# Redesigning a minibinder for adenylyl-sulfate kinase

Our target is a bacterial adenylyl-sulfate kinase: MVIWLIGISGAGKTTLGNKIHNYYKEKNIKSFILDGDLIRNFYDNDLGFSKEDRIANIKRIMLSAYVLEQNGIIPIVCNISPFESLRDFARNKFNNYKEIYLKKDLDLAKEKDIKGVYKEHLEKTSLVGIDIIFEKPLHNNLIIEVDKENINTSYNKIIDYLEQN

We start from this minibinder: SRALRYEALRSALELFGMLTDEQQASLSVYVKAEEGIEEEFDEEEEREYIEMLRRRGRRFYRFMKMIFDELA

The two are predicted to dock like this:
Amino acid sequence: MVIWLIGISGAGKTTLGNKIHNYYKEKNIKSFILDGDLIRNFYDNDLGFSKEDRIANIKRIMLSAYVLEQNGIIPIVCNISPFESLRDFARNKFNNYKEIYLKKDLDLAKEKDIKGVYKEHLEKTSLVGIDIIFEKPLHNNLIIEVDKENINTSYNKIIDYLEQN
Amino acid sequence: SRALRYEALRSALELFGMLTDEQQASLSVYVKAEEGIEEEFDEEEEREYIEMLRRRGRRFYRFMKMIFDELA
Repeated sequence: MVIWLIGISGAGKTTLGNKIHNYYKEKNIKSFILDGDLIRNFYDNDLGFSKEDRIANIKRIMLSAYVLEQNGIIPIVCNISPFESLRDFARNKFNNYKEIYLKKDLDLAKEKDIKGVYKEHLEKTSLVGIDIIFEKPLHNNLIIEVDKENINTSYNKIIDYLEQN
Repeated sequence: SRALRYEALRSALELFGMLTDEQQASLSVYVKAEEGIEEEFDEEEEREYIEMLRRRGRRFYRFMKMIFDELA
């Protein structure tokens, strides 16, 4: 099984990913968080934030997730993943692909800007939702409207879904 | 275990349609180097490209190894 948390920056991917990881840890089930920044750091930040470099980084994440799944470890991917063609590729390649769309309004994400991502972006790099289109998911397994509920409600919905599917 | 992690890397080399040509080449160059098989090249640009591929393959292997060691 692969758990893929998708959505724009500020949607809560890492926070929910950590909660899911802790859920599996308490059950003695092996899991690992594949965070996009973690992967970038291991490759010595040799990729930027252009469309082409984001595609290349997603493909690096897919490779690591595939190896983990083949070895009985649940990958928990925390990455924007704005490209439907790559999501469709992953859906067809993994045995049990769980795509969870953390749906967040872009204007609310800018207003909160907890990580400073949107503020820093004004001067230097391509941003998904502004410079690069976040392609709407067509075949995702679960949608969480993160603006309409608290994080614990979203977490409980995700866990209930994972336990039933 | 050591054997499980090496088999994971070899399984990634056999993975079609998920890897780019560069990712496949990077893993192949790295695995060959770990087996003592040196790449042949005709020009300095080829040498630099092969060394870049080897570095990327090594980083992937070290990343996967770190994860498996942590979870052991």

Every structure and outcome here is a computed prediction about the interface, and none has been checked by experiment.

## Helix 3 and the target's hydrophobic surface

Our first candidate, L4A+F63M+I67F, is computed to be unfavorable. In the starting binder, loop residue L4 only grazes target N71. On helix 3, however, F63 nestles among target L34, L38, I39, F42 and S64, and I67 rests on target F32 and L68. The mutant cannot be placed reliably on the target, so we can only suspect that reshaping this hydrophobic pair spoils the fit.

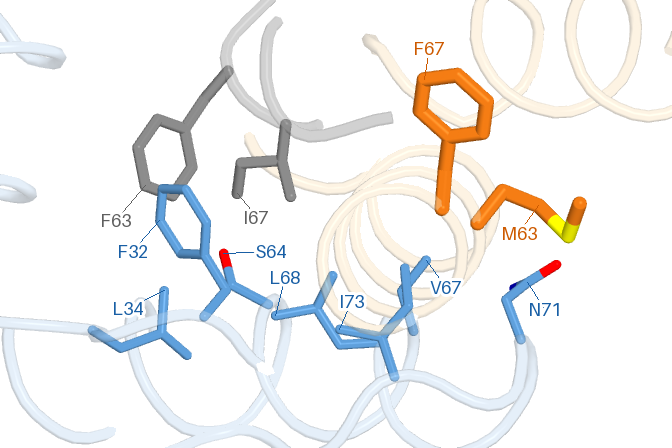
F63M+I67F is overlaid on the earlier pose near target F32, L34 and L68, with old side chains gray, new ones orange and target residues blue. Only one of the repeated predictions is pictured each time, with dashes for its possible hydrogen bonds; the text counts only contacts that most of the models share.

We return to the start for V31I+F63L, and the computed effect is unfavorable. Binder V31, on helix 2, has no lasting contact with the target, so suspicion falls on the loss of the ring at 63. No dependable model of the complex emerges to show what the leucine does.

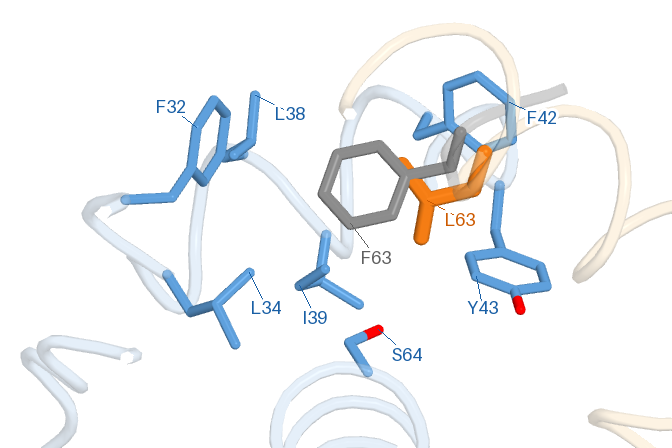
F63L is shown with target L34, L38, I39 and F42.

R59N, by itself, is computed to be unfavorable too. This helix 3 arginine hydrogen-bonds to the backbone of target F42 and lies against target Y43. Asparagine is much shorter and may struggle to do both in the otherwise unchanged helix, though the mutant's position is too uncertain to tell.

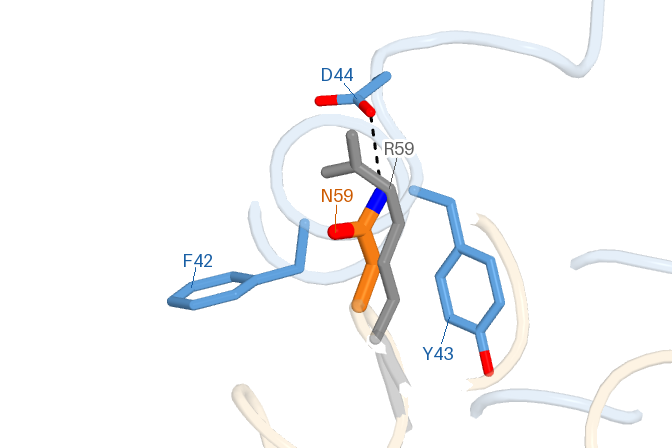
R59N appears beside target F42, Y43 and D44.

What about F63L alone? It is computed to be unfavorable, and the binder finds no convincing placement. Leucine is still hydrophobic, but smaller than phenylalanine, so with its original neighbors it probably leaves the patch around target I39 and F42 underfilled.

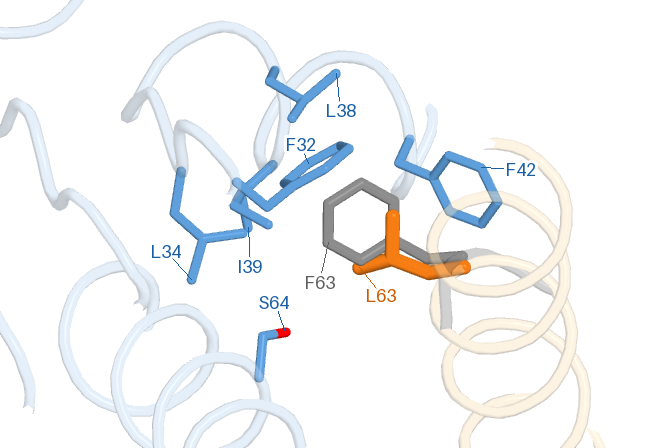
F63L is drawn among target F32, L34, I39 and F42.

Next comes F60V+E70M, for which the prediction is unfavorable. Both sites are on helix 3, where F60 leans on target L63 and S64, and E70 just brushes target F32. Valine offers far less surface than the ring it replaces, a plausible cost, but we have neither a trustworthy structure nor a way to separate the mutations.

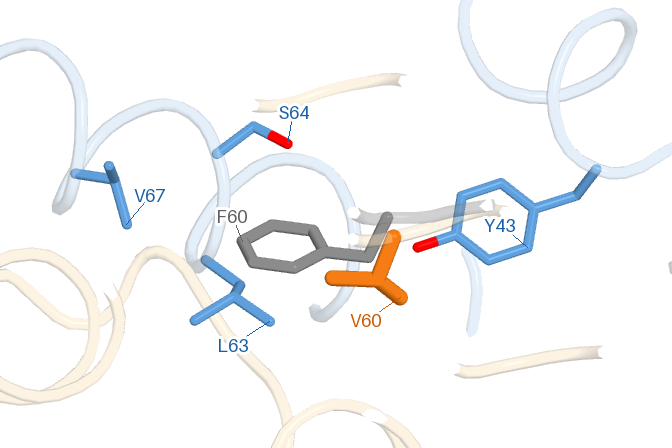
F60V is laid onto the earlier pose beside target Y43, L63 and S64.

F60D is also computed to be unfavorable, with no clear bound arrangement. Here we can assign the loss to binder position 60. A short, charged aspartate is presumably a poor partner for target L63, because burying a carboxylate against hydrocarbon strips away its water without compensation.

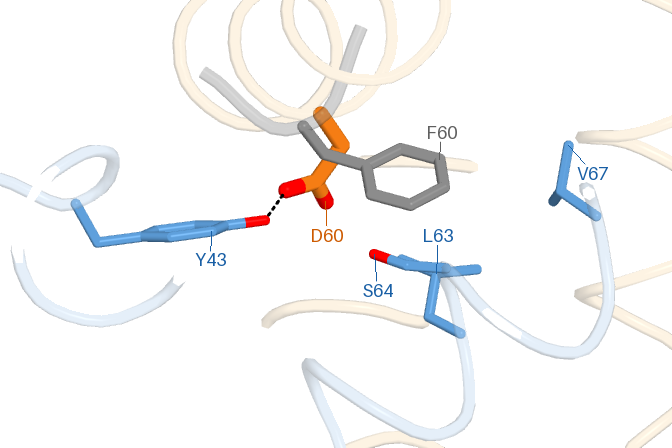
F60D is shown near target L63, S64 and V67.

With F60Y+F68N+E70V, we get an unfavorable prediction. Tyrosine keeps a ring at binder position 60, and valine replaces the peripheral E70. Asparagine, though, removes the helix 3 ring that covers target V67, L68, N71 and I73. That may be the costliest change, but the new contacts cannot be modelled with confidence.

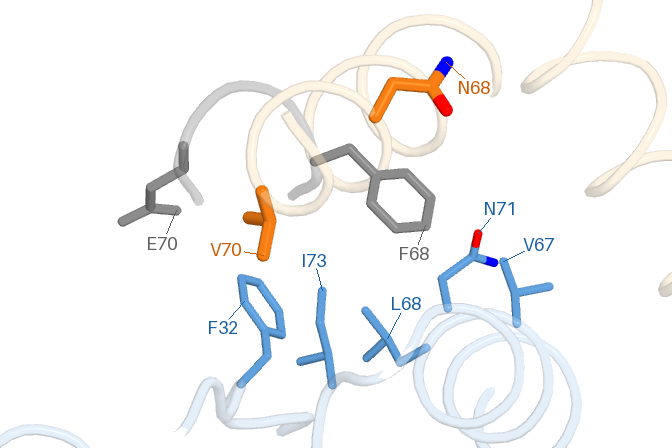
F68N+E70V appears with target F32, V67, L68, N71 and I73.

M18I+F63I+I67L is computed to be unfavorable, leaving the start as the best design so far. Binder M18, in a loop, touches target F89, while F63 and I67 cover the surface around target F42 and F32. All the replacements are hydrophobic, yet the complex becomes uncertain, which suggests that side-chain shape matters as well as greasiness.

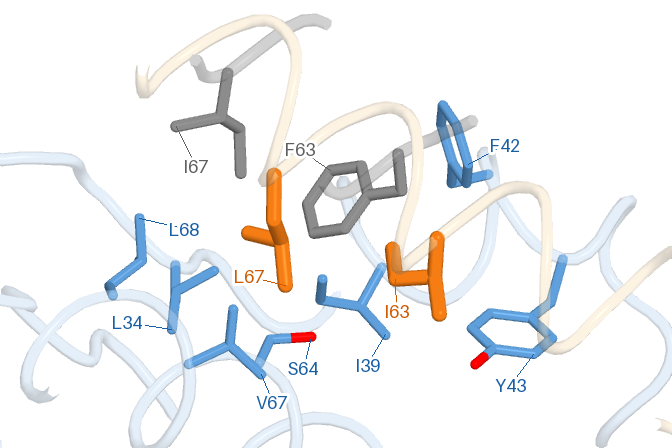
F63I+I67L is drawn with target L34, I39, F42 and L68.

Now we take R59N+F63L+M66F. This combination is computed to be favorable and becomes the best design so far. Binder N59 keeps the hydrogen bond to the backbone of target F42, rests against that residue, and adds a hydrogen bond to target D44. Binder L63 covers less than the old ring, reaching target L38 and F42. A turn along the helix, F66 settles onto target F32 and F42, which methionine only skimmed. Binder R56 also gains target Y43, although F60 loses target S64, and M64 and F68 lose target L68.

Remember that R59N and F63L are each unfavorable alone. Perhaps the new ring at 66 makes up for the ring lost at 63, but we never see M66F separately, so the credit belongs to the combination. We carry all three forward.

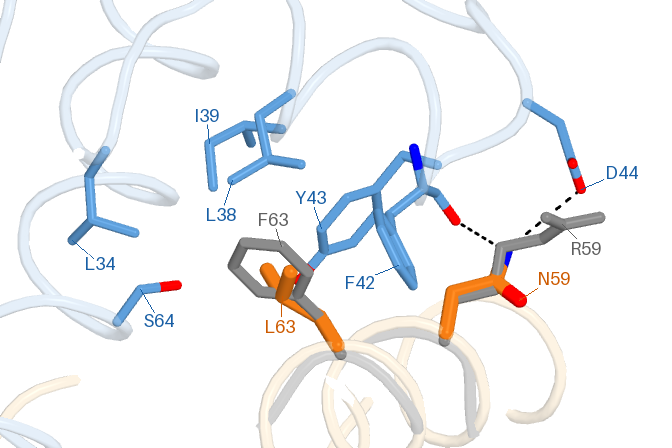
R59N+F63L is shown with target L38, F42, Y43 and D44.

On that background, T20D+Q23N+F68L is computed to be strongly unfavorable. Binder T20, in a loop, and Q23, on helix 2, both lie against target K59, and Q23 hydrogen-bonds to its backbone. Shortening Q23 could break that bond, while F68L takes the ring away from target V67, N71 and I73. Without a reliable placement, we cannot say which matters more.

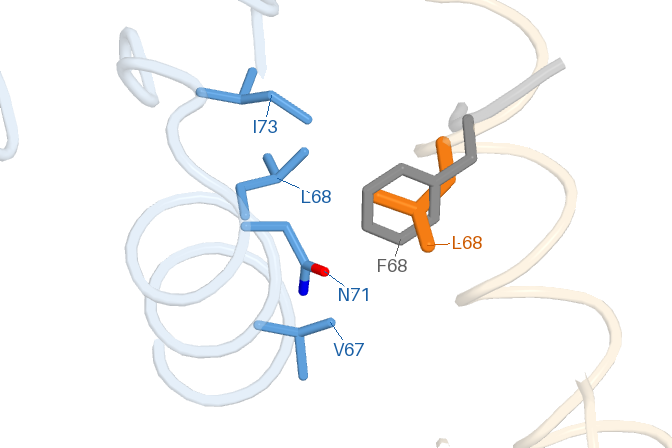
F68L appears beside target V67, L68, N71 and I73.

## Helix 1 and the loop that follows it

S11Y comes out as unfavorable in the computation. The helix 1 serine makes only glancing contact with target Y66, and the larger tyrosine finds no stable partner. Instead the binder shifts: its R62 gains target F42, but L15 leaves target Y66, and M18 leaves target F89 and K93. The extra bulk seems to disturb how this end sits.

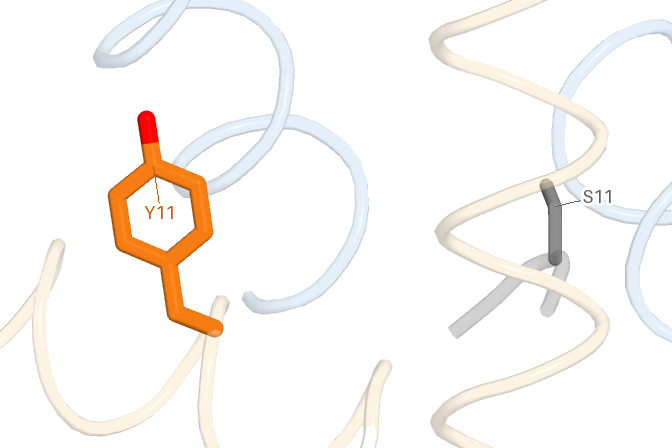
S11Y is shown with the old binder laid onto the new pose and no target residue near enough to draw.

F16L+F41V is computed to be favorable, and we keep both mutations. On helix 1, F16 has no persistent contact, whereas L16 meets target Y66 and makes a backbone hydrogen bond to target K93. Binder F68 regains target L68, while Q23 stops packing against target K59. Binder position 41, in a loop, stays out of the interface before and after. A better fit for leucine is the tempting explanation, though we cannot exclude an indirect effect of the valine.

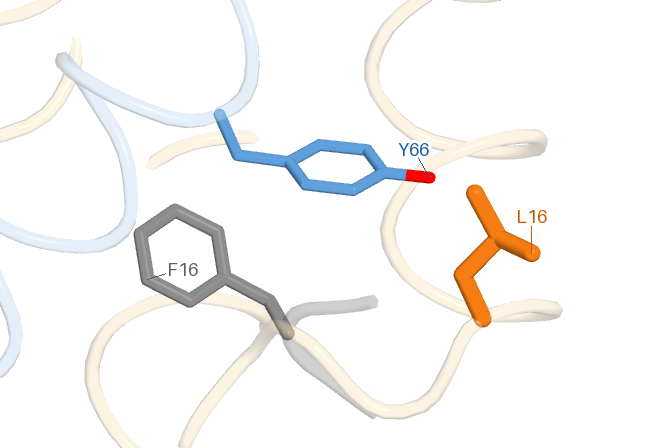
F16L is drawn beside target Y66, with the old binder overlaid on the new pose.

Then we have L19K, which is computed to be strongly favorable and joins the best design so far. The loop leucine touches target L63, but the lysine holds no steady contact at all. The gains appear on helix 1: binder L16 now lies against target L63 and K93, and A12 reaches target Y66, while M18 gives up target K93. One reading is that lysine, which prefers water, frees the loop from the hydrophobic surface and lets helix 1 settle there.

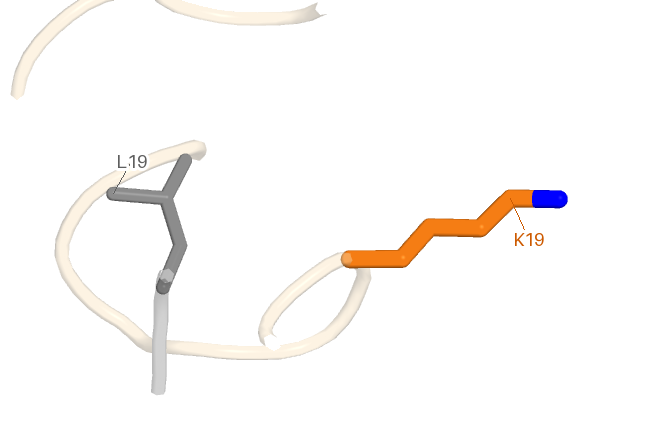
L19K is shown with the old binder superimposed on the new pose and no target residue within drawing range.

## The edges of the interface and the helix faces

For A3E+L71F, the computed effect is essentially neutral, so we do not adopt it. Binder A3, in a loop, just grazes target V67 and N71, and glutamate there makes no lasting contact. At the end of helix 3, F71 keeps target I73 and adds target K30 and F32. Either that extra contact is worth little, or the mutations offset each other.

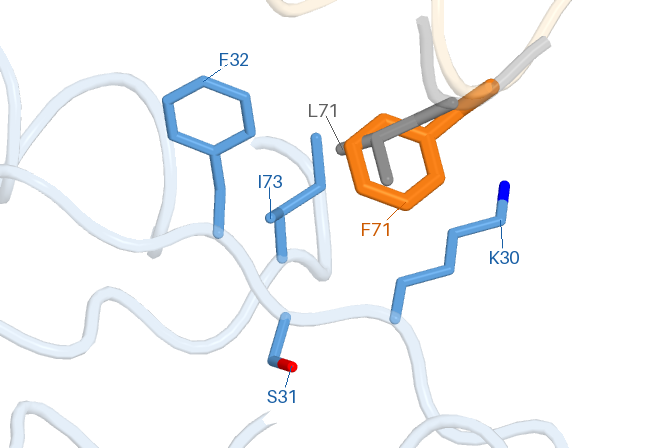
L71F appears with target K30, S31, F32 and I73.

L16W is computed to be strongly unfavorable. The binder's leucine sits among target L63, Y66, K93 and F94. Tryptophan loses target F94 but adds target M62 and F89, plus a backbone hydrogen bond to target K93. Binder L15, Q23 and F60 gain contacts as well, so the contacts do not explain the result. The large ring may simply be awkward to accommodate.

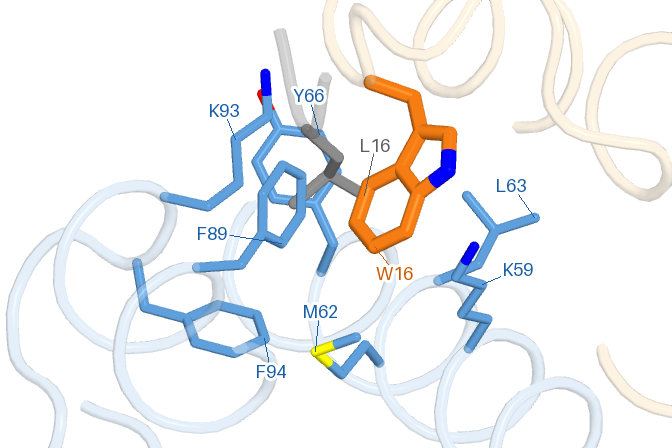
L16W is drawn among target M62, L63, Y66, F89, K93 and F94.

The prediction for E7M+L71F is strongly unfavorable. Binder position 7, on helix 1, has no stable partner as either residue. F71 again reaches target K30, F32 and I73, and binder E70 gains target F32, but L16 loses target Y66. Possibly the gain at the edge comes at the expense of helix 1.

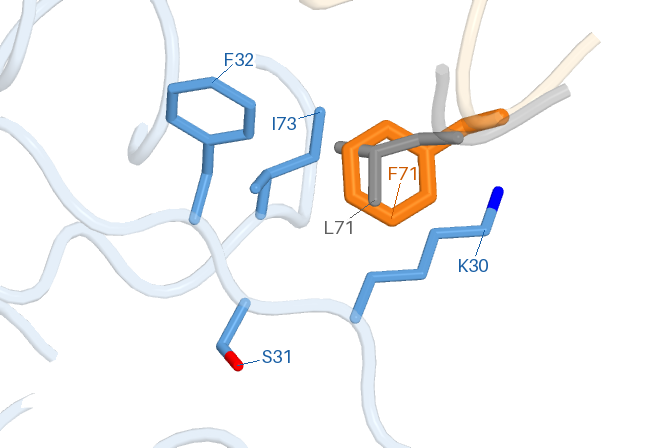
L71F is shown against target K30, F32 and I73.

A8L+L71F is likewise computed to be strongly unfavorable. On helix 1, leucine reaches target V67 where alanine has no regular contact, and binder F71 touches target K30 and I73. The neighbors rearrange: binder A12 trades target Y66 for target L63, L13 loses target L63, and L15 replaces L16 on target Y66. Disturbed helix 1 packing is again a plausible cause, although neither mutation is isolated.

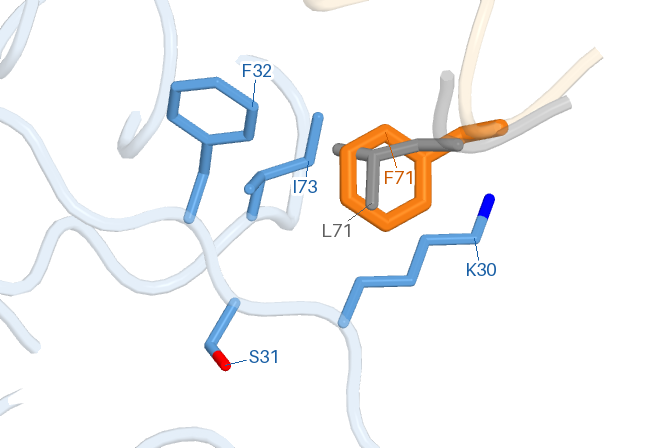
L71F is seen near target K30, S31, F32 and I73.

L16V+R56E+F66Y is computed to be unfavorable by a wide margin. On helix 3, R56 forms a salt bridge with target D46 while sitting near the positive target R60. Glutamate reverses this, pairing with R60 and facing the like charge of D46. The binder's new Y66 keeps target F32 and F42. The shorter V16 loses its hold on the target, and binder A12 and L13 come away too, while M18 moves from target K59 to M62 and Y66. The retreat of helix 1 looks costly, but the other mutations may contribute.

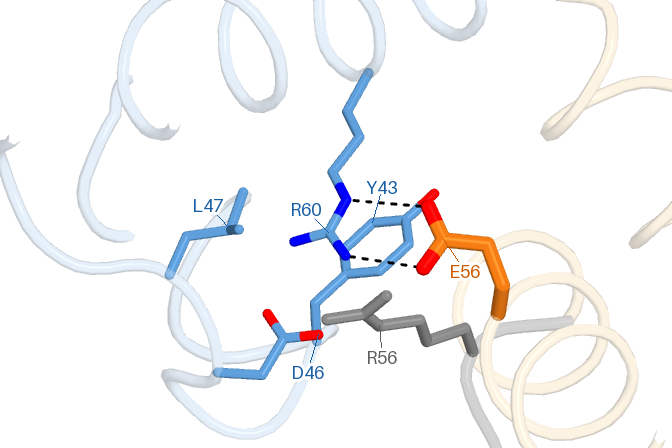
R56E appears with target Y43, D46, L47 and R60.

## The whole interface

The best design overall carries F16L+L19K+F41V+R59N+F63L+M66F. It is computed to be far more favorable than the start, with a confidently predicted interface.

Here is its sequence: SRALRYEALRSALELLGMKTDEQQASLSVYVKAEEGIEEEVDEEEEREYIEMLRRRGRNFYRLMKFIFDELA

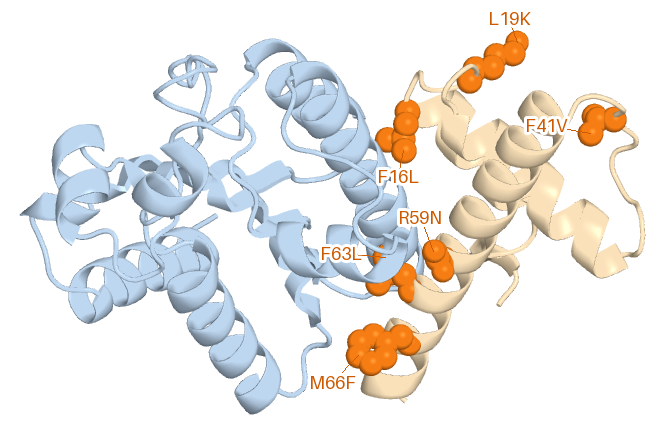
The final complex shows the target in pale blue and the binder in pale orange, with side chains that differ from the start as orange spheres.

So what does this target want? On helix 3, the predictions favor a hydrophobic face rich in rings: binder F60 on target L63, F66 on target F32 and F42, and F68 around target V67 and I73, supported by binder M64, I67 and L71. Binder L63 and the hydrogen-bonding N59 are favored together with F66, though neither is favored alone.

On helix 1, the predictions favor a medium-sized leucine at 16, among target L63, Y66, K93 and F94, with binder A12 and L13 alongside and lysine rather than leucine at loop position 19. Polar contacts complete the modelled interface, with binder D21 and Q23 engaging target K59, and R56 pairing with target D46.

The predictions argue against aspartate at binder position 60, bulky aromatics at 11 or 16, and combinations that remove the ring at 68 or pull L16 off target Y66. They favor side chains that let both helices sit well together over those that merely touch more of the target.